The starting design is a 115-residue nanobody that sits against a largely helical, hydrophobic patch on its target, an SCP2 domain-containing protein.

Target sequence: MSEATTAFFKDLERRGYEPLLMKTTGTVRFDLHEGAHTTHWFVRIDRGQLRVSREDLKADATIGLSPALFEELAAGRKHGIAASLRGDLTVSGDPRLFVQVERLFPGDPHSRGPRPAFEREVR

Starting nanobody: QLQLVESGGGLVQAGGSMRLSCAASRNIANYIVGWHRQAPGKQRELVAKIFLEYADYADSVKGRFTISRDNTKNTVYLQMNSLKVEDTAVYYCAAGELNAPPKYWGQGTQVTVSS

Co-folded model of the target and the binder:
């Protein structure tokens, strides 16, 4: 498990609240596949409140990807939706929740755009 | 039932530009929308696809084609620049759910690139 991955999830726990997700409630599980080995990160979102755990529970959306790709997303060098379109990650469950959770990553244009992501997430 | 209608095709000289439009009968915000093309005697191939603001392209068109969308018009565009004779094909708009094959298809629009 990489330093960058652990740092990303520790930052989410420390943040505790994400205003861009204030209208979002749901659970997202990240499955990091490395050969036959899979590491799980479970994120619960309750109207912007964030809780992170390592439990292997069913989630409303499950995102499967390599640890290397996760590091690129956490660094803002790649985008989760773009990676899904290339076939580099998988999404099962609620695709709208997958789109919303992208707000937690630095590479998301809605997080960095002039107004749409912030206004939609606040309002 | 989602209906897709392509427009904007026609004849263009090699090196030229053309923009295709795909108008949807209802909101397509949660769909992956893509352009496929089929040249005579060849299999249909994916050209580009878009979900929200994120796009992916076939290697043969990267840097020359740009897919985009206008949420207010339920319309997806394919801007084609630096056109080559090899780009001659019928271009189809298609839509589907994330990580699924396209479910809805347009009737196609002809693009002909002359040398």
């Amino acid at each position: 498990m990489s330093e960058a991955t652990t740092a990303f999830f520790k930052d989410l726990e420390r943040r505790g609240y994400e205003p861009l997700l204030m209208k979002t409630t749901g659970t997202v599980r990240f499955d990091l596949h490395e050969g036959a080995h899979t590491t799980h990160w479970f994120v619960r979102i309750d109207r912007g409140q964030l809780r992170v755990s390592r439990e292997d529970l069913k989630a409303d959306a499950t995102i499967g990807l390599s640890p290397a790709l996760f590091e690129e997303l956490a660094a803002g060098r790649k985008h989760g939706i773009a990676a899904s379109l290339r076939g580099d990650l998988t999404v099962s469950g609620d695709p709208r929740l997958f789109v919303q959770v992208e707000r937690l990553f630095p590479g998301d244009p809605h997080s960095r755009g002039p107004r749409p992501a912030f206004e939609r997430e606040v309002r | 039932q989602l209906q897709l209608v392509e427009s904007g095709g026609g004849l263009v000289q090699a090196g030229g530009s053309m923009r295709l439009s795909c108008a949807a009968s209802r909101n397509i915000a949660n769909y992956i929308v893509g352009w496929h093309r089929q040249a005579p005697g060849k299999q249909r191939e994916l050209v580009a696809k878009i979900f929200l603001e994120y796009a992916d392209y076939a290697d043969s068109v990267k840097g020359r084609f740009t897919i985009s969308r206008d949420n207010t018009k339920n319309t997806v565009y394919l801007q084609m620049n630096s056109l080559k004779v090899e780009d001659t094909a019928v271009y189809y708009c298609a839509a589907g759910e994330l990580n699924a094959p396209p479910k809805y298809w347009g009737q196609g629009t002809q693009v002909t690139v002359s040398s």

Numbering runs sequentially along each chain, without an antibody scheme. Every structure here is modelled, and every verdict on binding is a prediction from that model, not a measurement.

The target's Leu85 lies at the centre, surrounded by the binder's Ile32 from CDR1 and Lys49, Phe51 and Asp56 from CDR2. Also in CDR2, Leu52 meets target Val99, Glu53 hydrogen-bonds to target His110, and Tyr54 covers target His79, Ile81 and Ala82. In CDR3, Leu98 and Asn99 reach a target strand at Val91.

## Trial 1: N30Y

Should N30Y be avoided? No, it boosts predicted binding and is carried forward. In CDR1, Asn30 only grazes target Arg96, whereas tyrosine rests against the target's helical Pro95, Arg96 and Val99. The broad ring probably buries surface that the short amide leaves exposed.

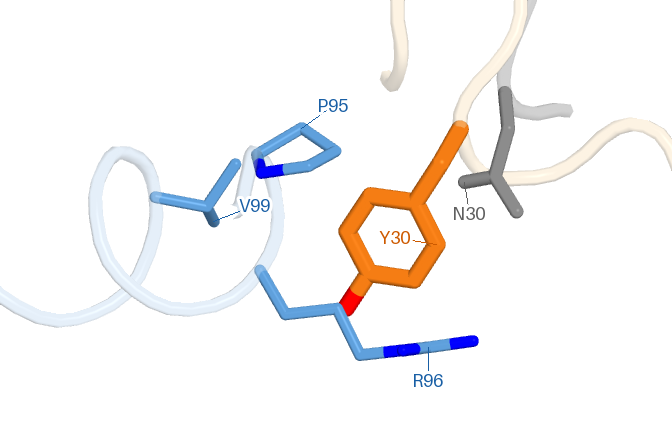
N30Y beside target Pro95, Arg96 and Val99, with the old side chain gray, the new one orange and target residues blue. Here and below, any dashes link polar atoms that lie close in one sampled model; only those that persist from model to model count as bonds in the text.

## Trial 2: L52W

Does L52W tend to improve or spoil binding? It is predicted to improve it, and joins the running best. Leu52 in CDR2 reaches only target Val99; tryptophan adds Ile81, and the binder's Phe51 now meets target Phe98. Fuller coverage of this hydrophobic patch may explain the gain.

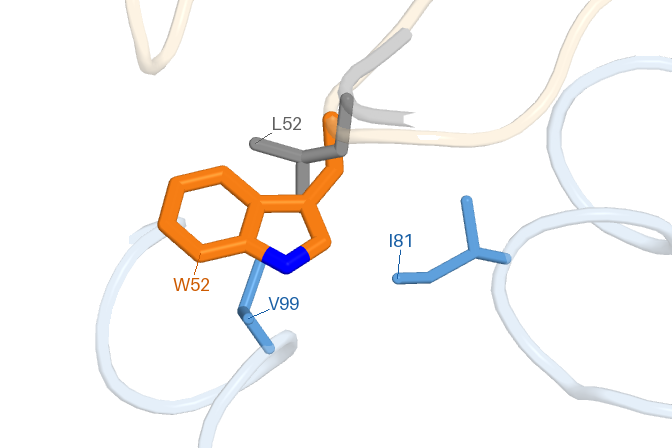
L52W beside target Ile81 and Val99.

## Trial 3: E53D+D56Y

Can you tell whether E53D+D56Y compromises binding? It doesn't; modelled binding strengthens, and both CDR2 changes stay. In the running best, Glu53 merely brushes target His110, Arg115 and Arg120, and aspartate finds no lasting partner. Asp56 lies against target Val122, while tyrosine settles on Leu85 and Arg86. A ring suits the nonpolar parts of those side chains, but neither change can be credited separately.

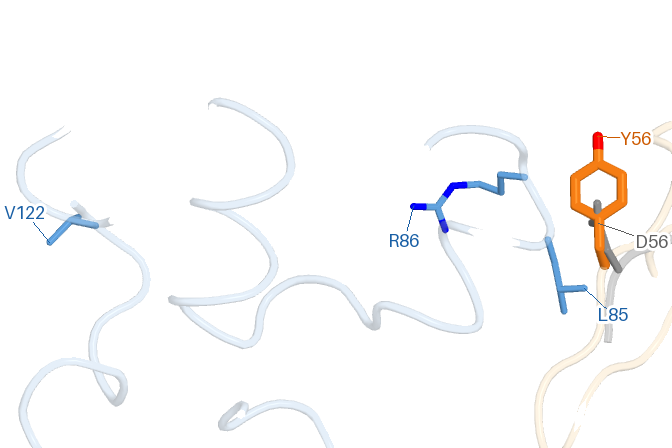
D56Y with target Leu85, Arg86 and Val122.

## Trial 4: N99Y

How does N99Y look for binding? Very poor; predicted binding deteriorates sharply, so asparagine stays. In CDR3, Asn99 hydrogen-bonds to the backbone of target Leu89 and Val91 and leans on Thr90. The variant cannot be placed reliably, so its contacts are unknown. A bulky ring probably cannot replace an amide so close to the backbone.

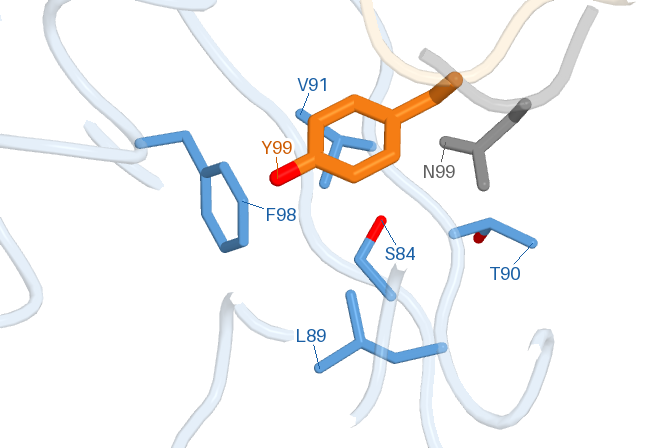
N99Y laid onto the earlier design's pose, with target Ser84, Leu89, Thr90, Val91 and Phe98.

## Trial 5: D53G

Should D53G be avoided? Not necessarily; it is predicted to be about neutral, and the running best stands. Asp53 has no stable target contact to lose, and glycine just skims target Arg120. The binder shifts and its Leu98 reaches target Pro95, without evident benefit.

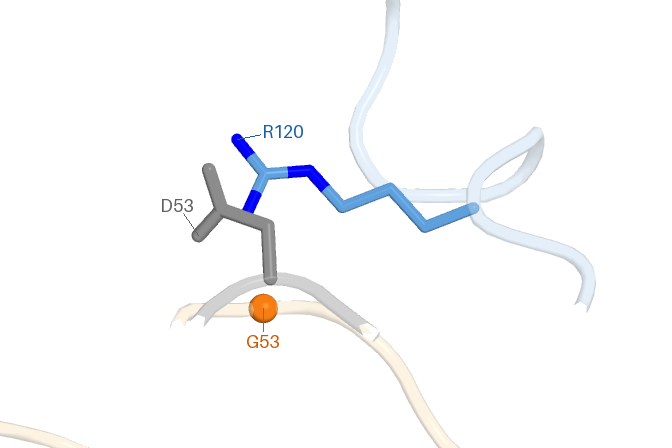
D53G near target Arg120, with the old binder laid onto the new pose.

## Trial 6: I32V

Would you expect I32V to improve or spoil binding? It improves computed binding and is kept. Both side chains reach from CDR1 to target Leu85, valine with one carbon fewer. The smaller one may fit more comfortably, though the contacts do not explain the gain.

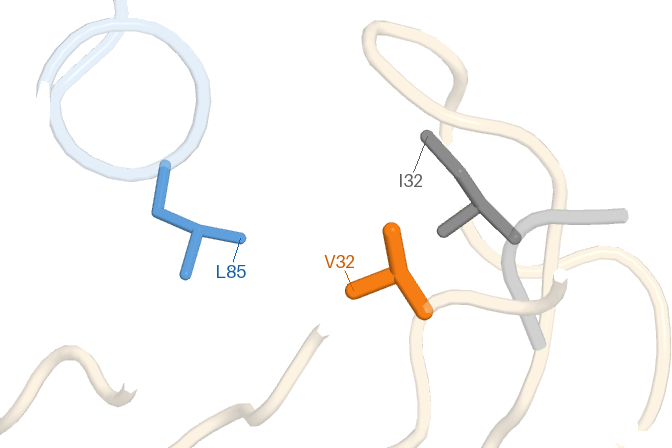
I32V beside target Leu85.

## Trial 7: A55F

Does A55F compromise binding? Yes, predicted binding suffers badly, and the change is dropped. Ala55 in CDR2 lightly brushes target Leu85, while phenylalanine lies against target Arg120 instead. Despite that new contact, the loop may have trouble accommodating a large side chain.

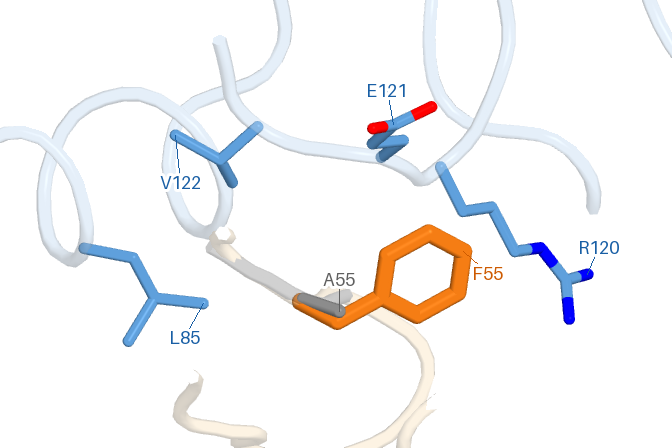
A55F with target Leu85, Arg120, Glu121 and Val122.

## Trial 8: D53G with Val32

How does D53G look now that the binder carries Val32? Unremarkable, with modelled binding essentially unchanged, so aspartate remains. Asp53 grazes target Arg120 here, and glycine makes no lasting contact. This position seems peripheral.

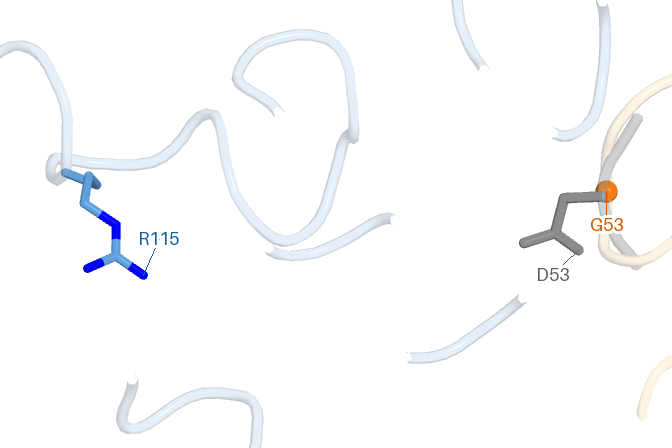
D53G near target Arg115.

## Trial 9: K49F

Should K49F be avoided? Yes, predicted binding drops steeply, and lysine stays. Lys49 in CDR2 both rests on target Leu85 and hydrogen-bonds to its backbone. Phenylalanine touches target Ile81, Ala82 and Leu85 but has no side-chain donor for that bond.

The pose also moves: binder Phe51, Trp52 and Tyr54 gain target Pro95, Arg96 and Val99 respectively, while binder Tyr30 loses those same partners. The lysine's bond may help hold the nanobody in register.

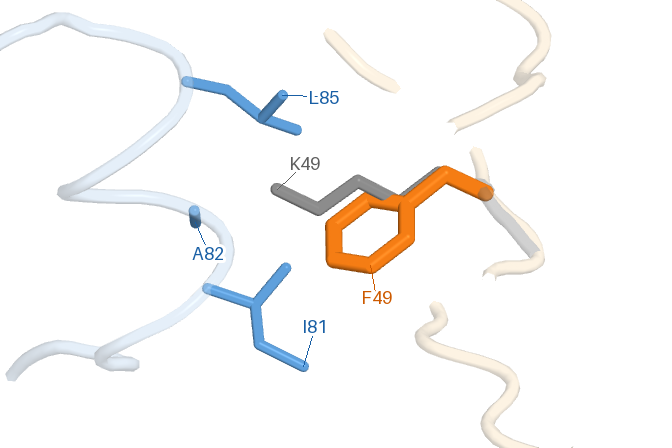
K49F with target Ile81, Ala82 and Leu85, the old binder laid onto the new pose.

## Trial 10: A100K

Could you say whether A100K improves or spoils binding? It seems to do neither in the prediction, and is not adopted. Neither residue at this CDR3 position holds a steady contact with the target, so the added charge probably faces solvent.

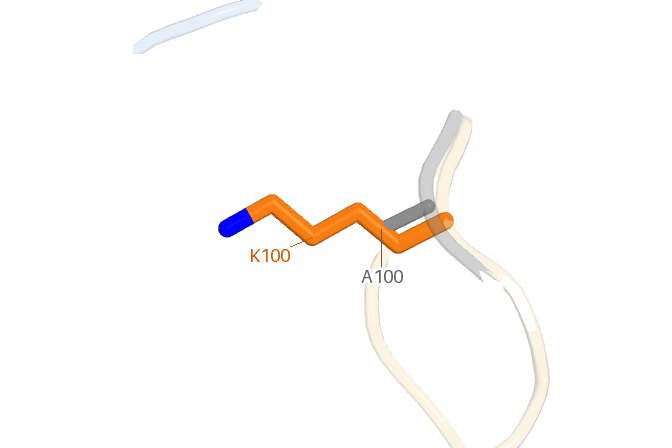
A100K, with no target residue close enough to be drawn.

## Trial 11: W52L

Does W52L compromise binding? Yes, computed binding weakens, so tryptophan stays. Leucine keeps target Val99 but gives up Ile81, and binder Phe51 parts from target Phe98. This mirrors the second trial and suggests that those contacts matter.

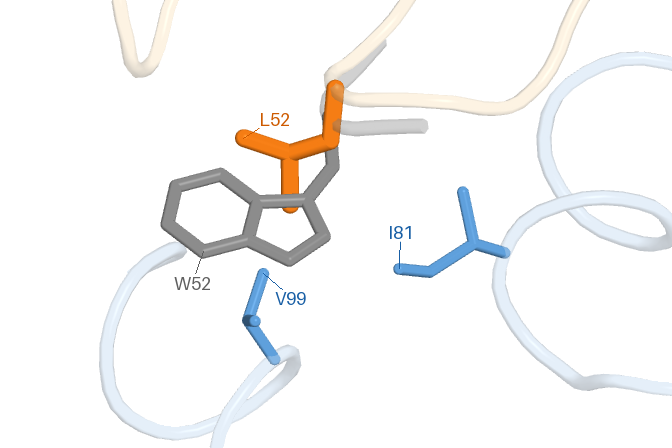
W52L beside target Ile81 and Val99.

## Trial 12: N99A

How does N99A look for binding? Poor; predicted binding falls far below the running best, which stands. Asn99 here hydrogen-bonds to target Ser84 as well as the Leu89 and Val91 backbone. Alanine bonds to Ser84 through its own backbone and touches Val91, but loses the bonds to the target's backbone.

Binder Glu97 gains target Pro95, yet binder Tyr30, Phe51 and Leu98 lose target Pro95, Phe98 and Val91 respectively. Removing the amide appears to loosen the wider interface.

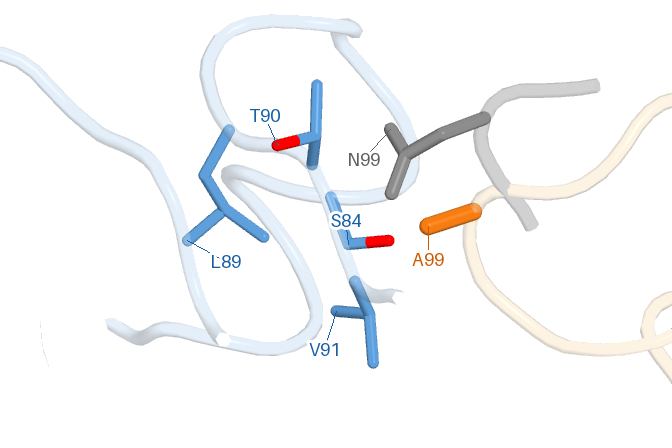
N99A with target Ser84, Leu89, Thr90 and Val91.

## Trial 13: A55V

Should A55V be avoided? Yes, modelled binding drops greatly, and alanine is retained. Both residues only skim target Leu85, although binder Phe51 loses target Phe98. The contacts hardly explain so large a loss, but valine and phenylalanine together suggest that position 55 has little room.

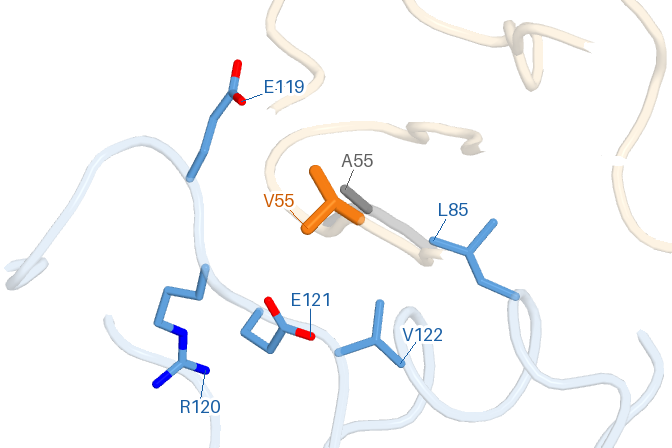
A55V with target Leu85 and Glu119 through Val122.

## Trial 14: Y56W

Does Y56W tend to improve or spoil binding? Neither, by prediction, so tyrosine stays. Both rings cover target Leu85 and Arg86, though with tryptophan the binder's Val32 loses touch with Leu85. Either aromatic seems to serve.

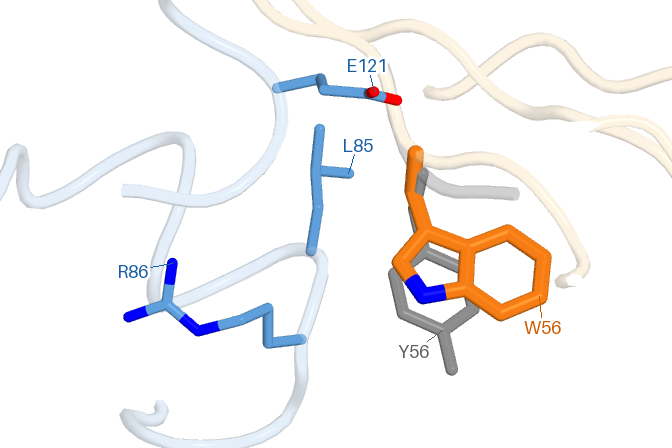
Y56W with target Leu85, Arg86 and Glu121.

## Trial 15: W52E

Can you tell whether W52E compromises binding? No, predicted binding is about intact, though the running best keeps tryptophan. Glutamate reaches both target Ile81 and Val99, as tryptophan does, presumably using its methylene groups. Since leucine misses Ile81, spanning the pair may matter more than hydrophobicity.

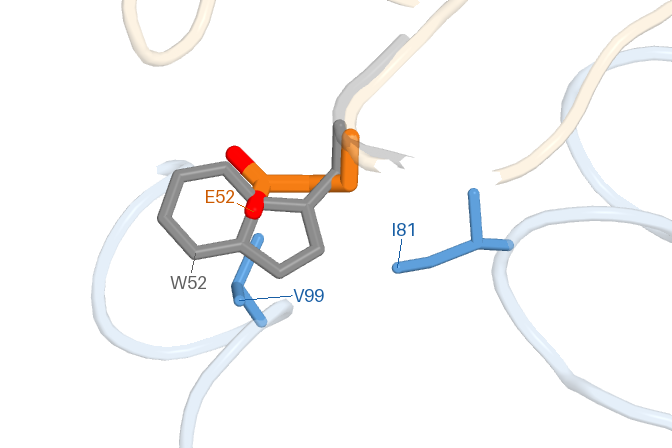
W52E beside target Ile81 and Val99.

## Trial 16: K49L+N99V

How does K49L+N99V look for binding? Very poor; computed binding deteriorates severely, and neither change is kept. These nonpolar side chains cannot reproduce the hydrogen bonds from Lys49 to target Leu85, or from Asn99 to target Ser84, Leu89 and Val91. No trustworthy pose emerges, and the loss cannot be assigned to either change alone.

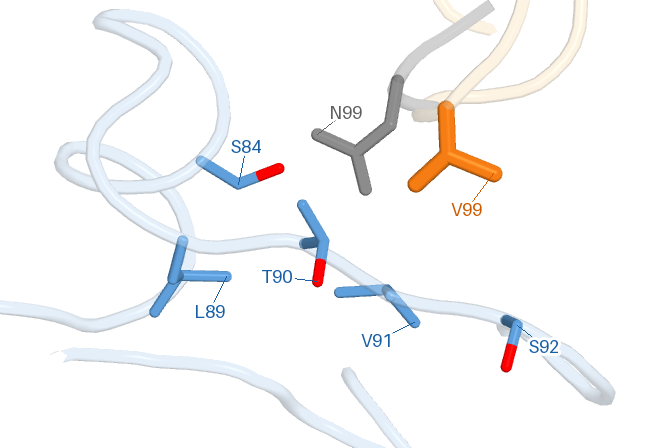
N99V laid onto the earlier design's pose, with target Ser84 and Leu89 through Ser92.

## Trial 17: N99E

Should N99E be avoided? Yes, predicted binding drops, and asparagine remains. Glutamate keeps a hydrogen bond to target Ser84 and rests on Thr90 and Val91, but loses the bonds to the target's backbone. An amide both donates and accepts, whereas a carboxylate only accepts. This partial mimicry may explain why glutamate costs less than alanine or tyrosine.

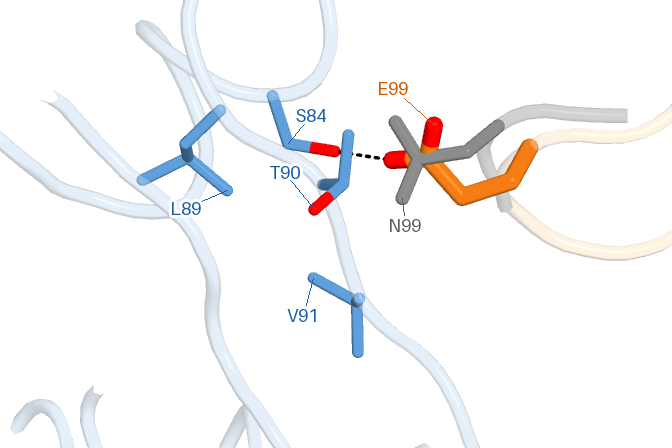
N99E with target Ser84, Leu89, Thr90 and Val91.

## What the target wants

The best design overall comes from trial 6 and carries N30Y+I32V+L52W+E53D+D56Y. It is predicted to bind far better than the start, with a confidently modelled interface.

Its sequence: QLQLVESGGGLVQAGGSMRLSCAASRNIAYYVVGWHRQAPGKQRELVAKIFWDYAYYADSVKGRFTISRDNTKNTVYLQMNSLKVEDTAVYYCAAGELNAPPKYWGQGTQVTVSS

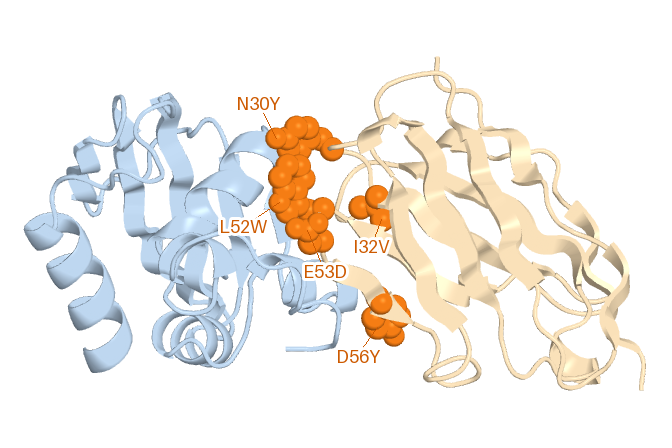
The whole final complex, with the target pale blue, the binder pale orange and side chains that differ from the start as orange spheres.

The predictions favor two polar anchors on the binder: Lys49, bonded to the backbone of target Leu85, and Asn99, bonded to target Ser84 and the Leu89 and Val91 backbone. Around them, they favor tyrosine at binder position 30 against the target's Pro95 helix, valine over isoleucine at 32, and a side chain at 52 that spans target Ile81 and Val99. Either tyrosine or tryptophan suits 56, over target Leu85 and Arg86. The binder's Phe51, Tyr54 and Leu98 complete the packing, though no trial varies them.

Binder positions 53 and 100 tolerate the changes tried. The predictions argue against enlarging the binder's Ala55, placing leucine at 52, or trading away either anchor's hydrogen bonds to the target's backbone, even for more hydrophobic contact.